# Reading a nanobody interface on a DUF190 protein

The surface this nanobody covers combines one face of a helix, neighbouring strands and a few loop residues. It belongs to a DUF190 domain-containing protein from Nitrososphaerota. All structures and binding effects here are computed; none is measured.

Target: MQMDCGSFKIKKLKNSLKYYLPRVEGYLEVIKQLSAEFQGMSLIEFDGYFENKIEPAKYVMAEVHLDILDENKIIEQANCIRTQLNQKSLAIQINNELILVDGN

Starting nanobody: EVKLVESGGGLVQPGGSLRLSCAASGFGFIVAIMAWYRQTPGKQRDLVADILRSGSALYGDSVKGRFTISRDNTKNTVYLQMNSLKPEDTAVYYCTAFVEIEGALPTVTQSWGQGTQVTVSS

Predicted structure:
């Protein structure tokens, strides 16, 4: 006898964004900004190790899912975040592509 | 209902020490990012320290080496041990939590305590 689990609907969120935020002054404010902009957000802490140096850099990765993604707007936002955090480079991931936003 | 209650503020002389406590309830404390901010009149709140669920801490430059943030997950409490206090440390100290709210897609909200006054007077 099959179980009847009821009818259902789905909504596909076709795109994922990941923001790799270094733990520097201002990063918590960026997290708050992102959480207000997107419907859902997950946070994952991790360490980034630089060569020959003292301590690993600490990061928080913010992951969001959305249906419609404007890549140019996201990259512009990432550059603003990079500047806000006073970083030379910020890494984001759009779906399966890692994008390094460099201020050169 | 998220609730954050600070305690331990007061008046101390320069060079003295204080320990602030923040009792938390109404959320999954162990997975939250906990932080202390401080604010002087007419200025924005500044990060003093934060502590991740792993116990990893980040400090503002002006307090490194003098302040220590810690958390006790069994008591749902975060602490700020403040040593070698200076007059410029005078401020209202606020506890805050970045909390993931349950759902099909979790969201993050920030909650604040009421603040506790720290006064360092010469």
């Amino acid at each position: 006898m099959q179980m009847d689990c009821g009818s259902f609907k789905i909504k596909k969120l076709k795109n994922s964004l990941k923001y790799y935020l270094p733990r520097v002054e201002g990063y918590l404010e960026v997290i708050k900004q992102l959480s207000a902009e997107f419907q859902g957000m997950s946070l994952i802490e991790f360490d980034g190790y630089f060569e020959n140096k003292i301590e690993p850099a600490k990061y928080v990765m913010a992951e969001v899912h959305l249906d419609i993604l404007d890549e140019n707007k996201i990259i512009e936002q990432a550059n603003c975040i990079r500047t806000q955090l006073n970083q030379k480079s910020l890494a984001i991931q759009i779906n399966n592509e890692l994008i390094l936003v460099d201020g050169n | 209902e998220v609730k954050l209650v600070e305690s331990g503020g007061g008046l101390v002389q320069p060079g003295g020490s204080l320990r602030l406590s923040c009792a938390a309830s109404g959320f999954g404390f162990i997975v939250a990012i906990m932080a202390w901010y401080r604010q002087t009149p007419g200025k924005q709140r500044d990060l003093v320290a934060d502590i991740l669920r792993s116990g990893s801490a980040l400090y503002g430059d002006s307090v490194k080496g003098r302040f220590t943030i810690s958390r006790d997950n069994t008591k749902n409490t975060v602490y700020l041990q403040m040593n070698s206090l200076k007059p410029e440390d005078t401020a209202v100290y606020y506890c805050t939590a970045f909390v993931e709210i349950e759902g099909a897609l979790p969201t993050v909200t920030q909650s604040w305590g009421q603040g506790t006054q720290v006064t360092v007077s010469s």

Numbering runs sequentially along each chain, without an antibody scheme. The target's helix presents Tyr27 and Leu28, its strands Met41, Leu43 and Glu45, and its loops Leu13 and Arg23. Each round mutates the binder, starting from the best design so far and comparing against it. Only improvements carry forward.

## Round 1

What does Thr107→Ala do in CDR3?

Prediction: The score is essentially unchanged. Threonine only grazes target Gln39 and Met41, and alanine still brushes Met41, so there seems little to lose.

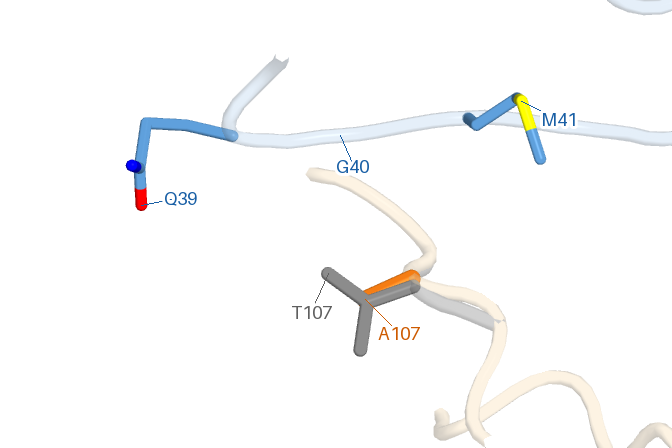
Thr107→Ala, old side chain gray and new orange, with target Gln39, Gly40 and Met41 in blue. Dashes in these pictures mark polar contacts in a single prediction; only those that persist from model to model count as bonds in the text.

## Round 2

How does Leu52→Gln fare in CDR2?

Prediction: The model finds it less likely to bind. Leucine rests against target Arg23 and Glu45, plausibly using the hydrocarbon stems of these charged residues. The mutant cannot be placed reliably, so glutamine's contacts are unknown.

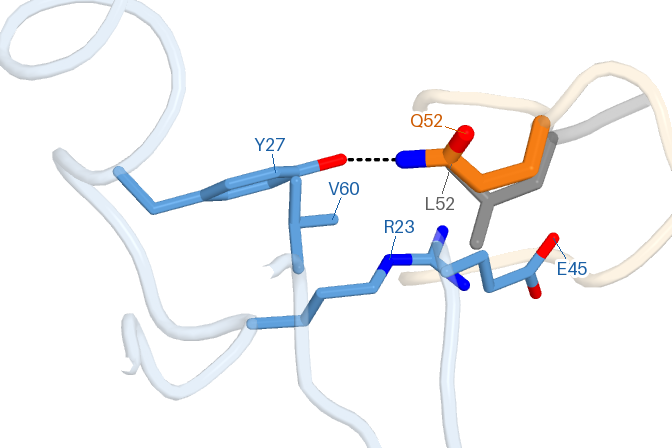
Leu52→Gln with target Arg23, Tyr27, Glu45 and Val60.

## Round 3

What follows from Leu52→Glu + Val108→Ser?

Prediction: The pair is far inferior by the score. Before mutation, CDR3's Val108 lies against target Met41 and Leu43, its backbone hydrogen-bonded to Ser35. No dependable structure emerges afterward. Lost nonpolar contact and a negative charge near target Glu45 are both possible causes.

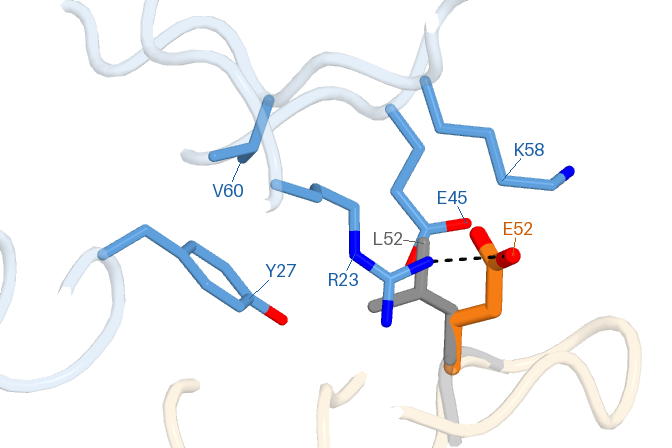
Leu52→Glu with target Arg23, Glu45, Lys58 and Val60.

## Round 4

What happens when Ser56→Gly + Glu100→Asp shortens two side chains?

Prediction: Binding becomes less likely, by the model. Binder Ser56 hydrogen-bonds to target Arg23, and binder Glu100 to the backbone of target Leu43. Shortening could break either link, but the mutant's placement is too uncertain to tell.

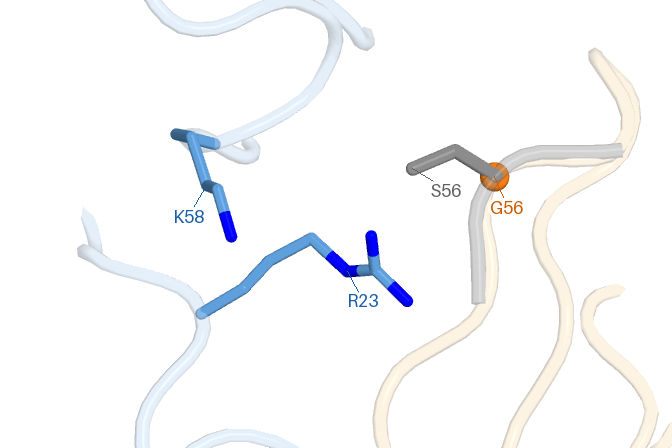
Ser56→Gly with target Arg23 and Lys58.

## Round 5

How does the interface respond to Ala35→Tyr in CDR1?

Prediction: The mutant is superior by the score and becomes the best design so far. Alanine scarcely reaches target Leu28, whereas the tyrosine ring settles against it, perhaps covering this nonpolar helix residue better.

Other contacts shift too. Binder Leu47, Leu52 and Phe98 gain target Leu28, Val60 and Ile31, respectively. Binder Leu58 leaves target Val24 and Tyr27, and binder Val108 loses its bond to target Ser35.

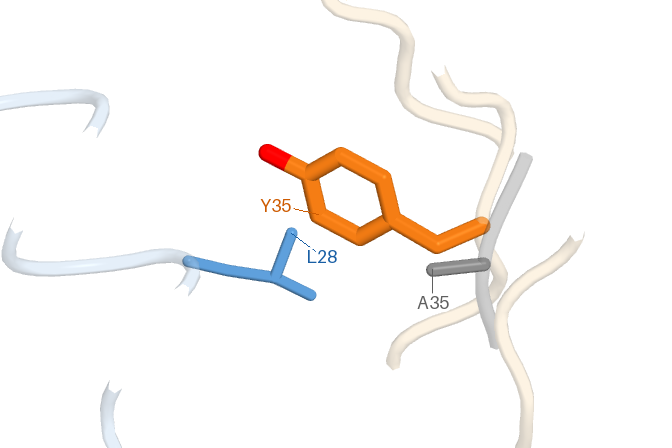
Ala35→Tyr with target Leu28.

## Round 6

What comes of Ala32→Lys, also in CDR1?

Prediction: This design is more likely to bind, by the model, and is carried forward. Like alanine, lysine contacts target Leu43, but it also hydrogen-bonds to that residue's backbone, while binder Glu100 gives up its own bond there. A hydrocarbon stem ending in a hydrogen-bond donor appears to suit this strand. The backbones of binder Arg53 and Ser54 also gain bonds to target Glu45.

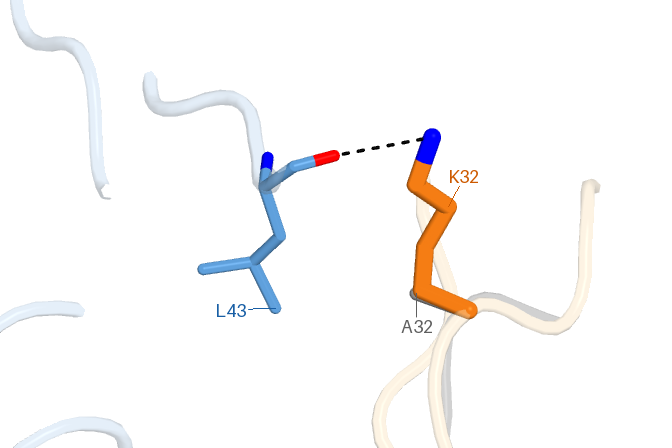
Ala32→Lys with target Leu43.

## Round 7

Where does Ser54→Gly + Pro106→Asn lead?

Prediction: To an inferior design, by the score. Glycine loses serine's hydrogen bonds to target Glu45. Asparagine trades proline's backbone bond with target Met41 for bonds to Ser42 and His65. Binder Thr107 and Val108 now pair with target Met41, while binder Leu105 leaves target Leu13 and Gly40. The new bonds apparently fail to offset the losses, though either mutation could be responsible.

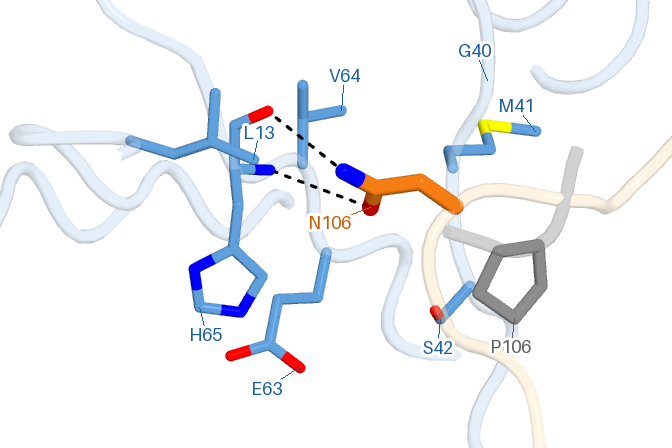
Pro106→Asn with target Gly40, Met41, Ser42 and His65.

## Round 8

What does a negative charge do in Thr107→Glu?

Prediction: The model sees binding as about equally likely, and threonine stays. Threonine skims target Gly40 and Met41, and glutamate skims Gln39 and Met41. Together with the alanine result, this suggests a tolerant position.

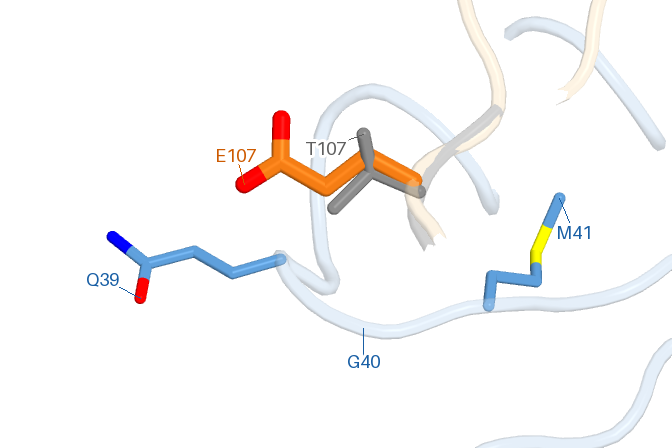
Thr107→Glu with target Gln39, Gly40 and Met41.

## Round 9

How does Ser54→Arg + Leu105→Asp compare?

Prediction: By the score, it is inferior. Arginine keeps the backbone bond to target Glu45 but lacks the one from serine's hydroxyl. Aspartate finds no lasting partner, where leucine meets target Leu13 and Gly40. Either loss could matter.

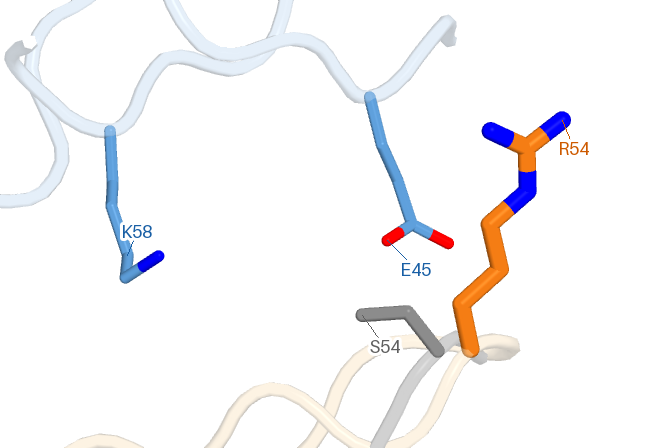
Ser54→Arg with target Glu45 and Lys58.

## Round 10

What about the adjacent mutations Leu105→Ser + Pro106→Gln?

Prediction: Together they make binding less likely in the model. Glutamine preserves proline's backbone pairing with target Met41 and adds a bond to the backbone of target His65. Serine, however, lets go of target Leu13 and Gly40. That loss is the likelier cause, although the pair cannot establish it.

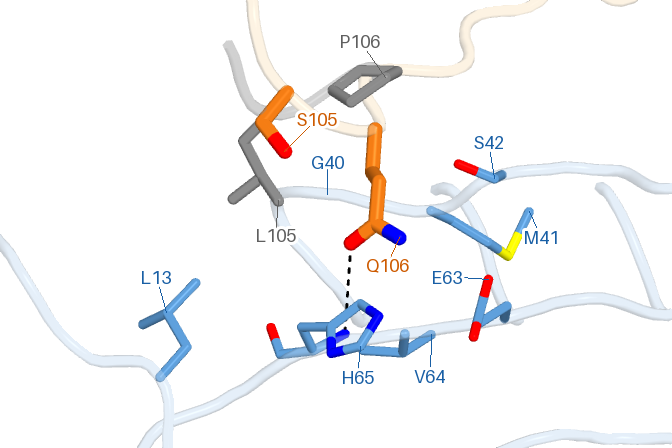
Leu105→Ser + Pro106→Gln with target Leu13, Gly40, Met41 and His65.

## Round 11

What does Leu105→Ala do alone?

Prediction: Alanine scores as inferior. It is nonpolar but makes no stable contact, apparently being too short to reach target Leu13 and Gly40. Here the cost can be assigned to position 105.

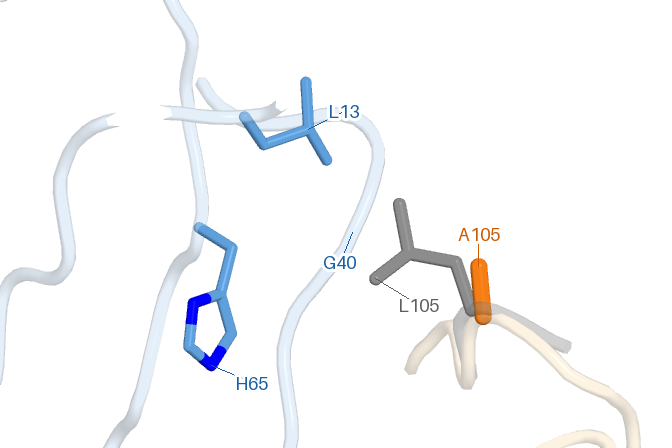
Leu105→Ala with target Leu13, Gly40 and His65.

## Round 12

And what of Leu105→Ile?

Prediction: The score is roughly level, so leucine stays. Isoleucine holds the same contacts with target Leu13 and Gly40, and binder Val108 picks up target Ser35. Nonpolar bulk seems to matter more at 105 than where the side chain branches.

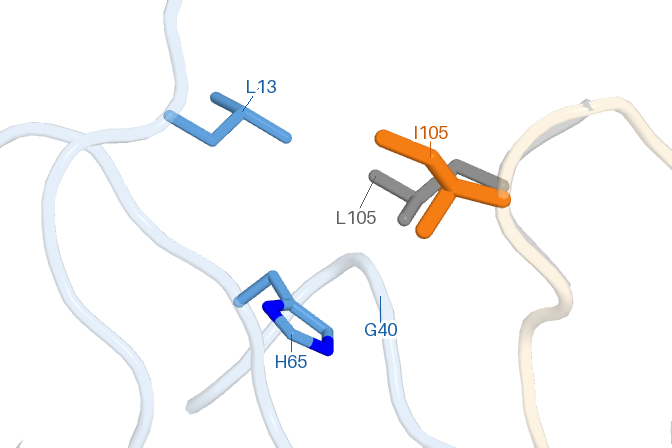
Leu105→Ile with target Leu13, Gly40 and His65.

## Round 13

What is the effect of Val108→Trp?

Prediction: The design is far less likely to bind, by the model. Valine sits against target Met41, Ser42 and Leu43. Tryptophan touches target Ser35, Met41 and Leu43 and bonds to the Met41 backbone. Meanwhile, binder Lys32 loses its hold on target Leu43, and binder Leu52 loses target Val60. The large ring may gain its contacts by displacing other parts of the interface.

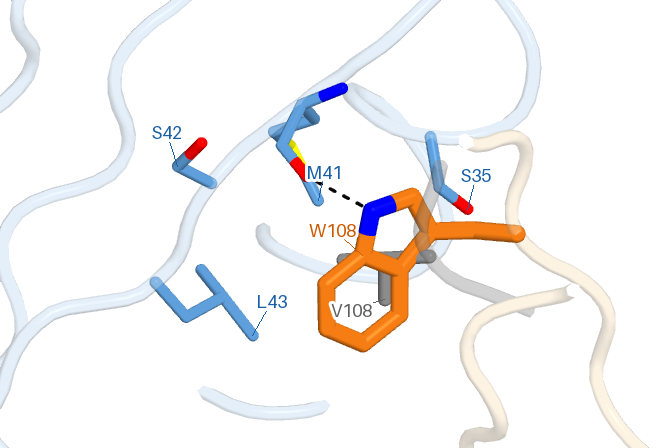
Val108→Trp with target Ser35, Met41, Ser42 and Leu43.

## Round 14

How does Leu52→Gln fare now that the binder carries Lys32 and Tyr35?

Prediction: It is again inferior by the score. Glutamine retains contact with target Arg23 and Glu45 but loses leucine's reach to Lys58 and Val60. A preference for a branched nonpolar side chain would fit this and the earlier glutamine and glutamate results.

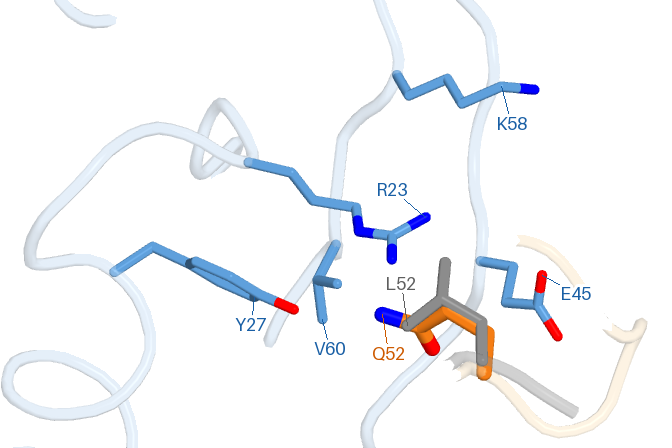
Leu52→Gln with target Arg23, Glu45, Lys58 and Val60.

## Round 15

What do the charge changes Lys32→Glu + Ser56→Arg bring?

Prediction: The model makes binding far less likely. Glutamate hardly meets target Leu43 and cannot donate lysine's hydrogen bond. Arginine abandons serine's bonds to target Arg23 and forms a salt bridge with target Asp47, but also sits near the like charge of target Lys58. Binder Arg53 loses its bond to target Glu45 as well. The damage cannot be divided between the mutations.

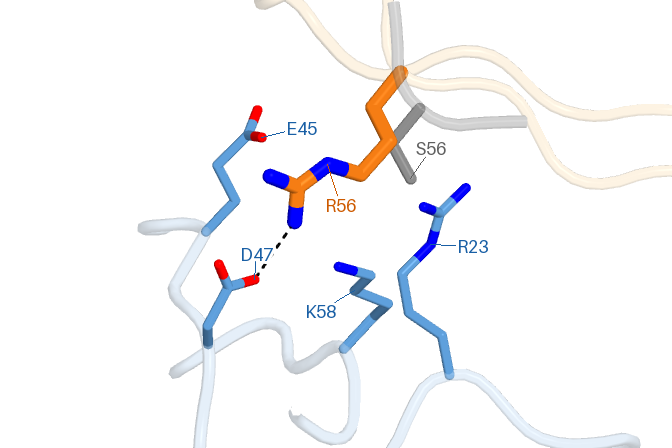
Ser56→Arg with target Arg23, Glu45, Asp47 and Lys58.

## Round 16

What results from Tyr35→Ala + Leu105→Ile?

Prediction: The pair is superior by the score, and both mutations are kept. Isoleucine preserves contact with target Leu13 and Gly40. Alanine gives up most of tyrosine's contact with target Leu28, which binder Leu47 also leaves, but binder Tyr37 takes it up. Binder Leu58 regains target Tyr27, and binder Glu100 bonds again to the backbone of target Leu43.

Since isoleucine alone changes little, the gain seems to involve the return to alanine. Yet tyrosine helps in round 5, so its value probably depends on the surrounding sequence, perhaps on binder Lys32.

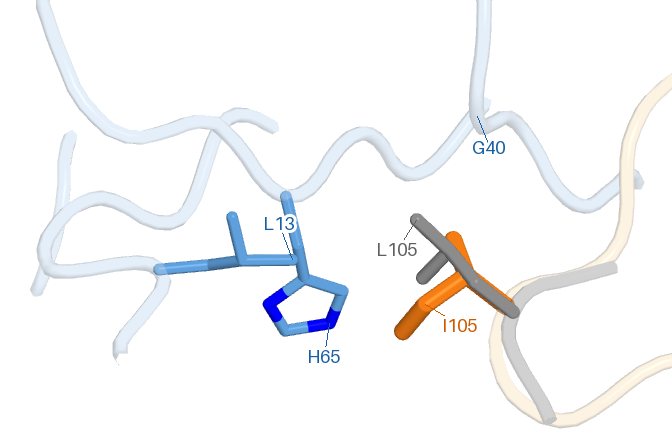
Leu105→Ile with target Leu13, Gly40 and His65.

## What does this target want from a binder?

The best design overall comes from round 16. It differs from the start by Ala32→Lys + Leu105→Ile, is far more likely to bind by the model, and has a confidently predicted interface.

Final nanobody: EVKLVESGGGLVQPGGSLRLSCAASGFGFIVKIMAWYRQTPGKQRDLVADILRSGSALYGDSVKGRFTISRDNTKNTVYLQMNSLKPEDTAVYYCTAFVEIEGAIPTVTQSWGQGTQVTVSS

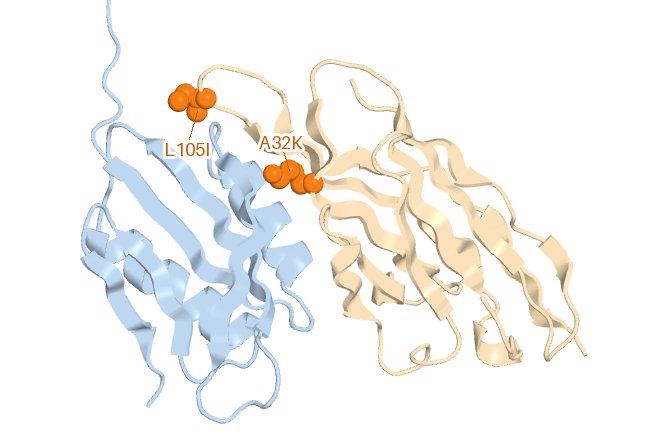
The whole final complex, target pale blue and binder pale orange, with the side chains from Ala32→Lys + Leu105→Ile as orange spheres.

Along the target's strands, the predictions favor hydrogen bonds to the backbone: binder Lys32 and Glu100 with target Leu43, and the main chain of binder Pro106 with target Met41. They also favor fitted nonpolar side chains: leucine at binder position 52, leucine or isoleucine at 105 against target Leu13, and compact valine at 108. Serines at binder positions 54 and 56 appear to suit target Glu45 and Arg23, though neither is mutated alone.

On the helix, binder Ile33, Tyr37 and Phe98 cover target Leu28, while nearby binder Asp50 forms a salt bridge with target Arg23. These modelled contacts go untested by direct mutation. Binder position 107 tolerates change, and the preferred size at 35 depends on context.

The predictions disfavor polar replacements at binder position 52, short side chains at 105, tryptophan at 108, and glutamate at 32 combined with arginine at 56. Above all, they favor judging each new contact by what happens across the whole interface.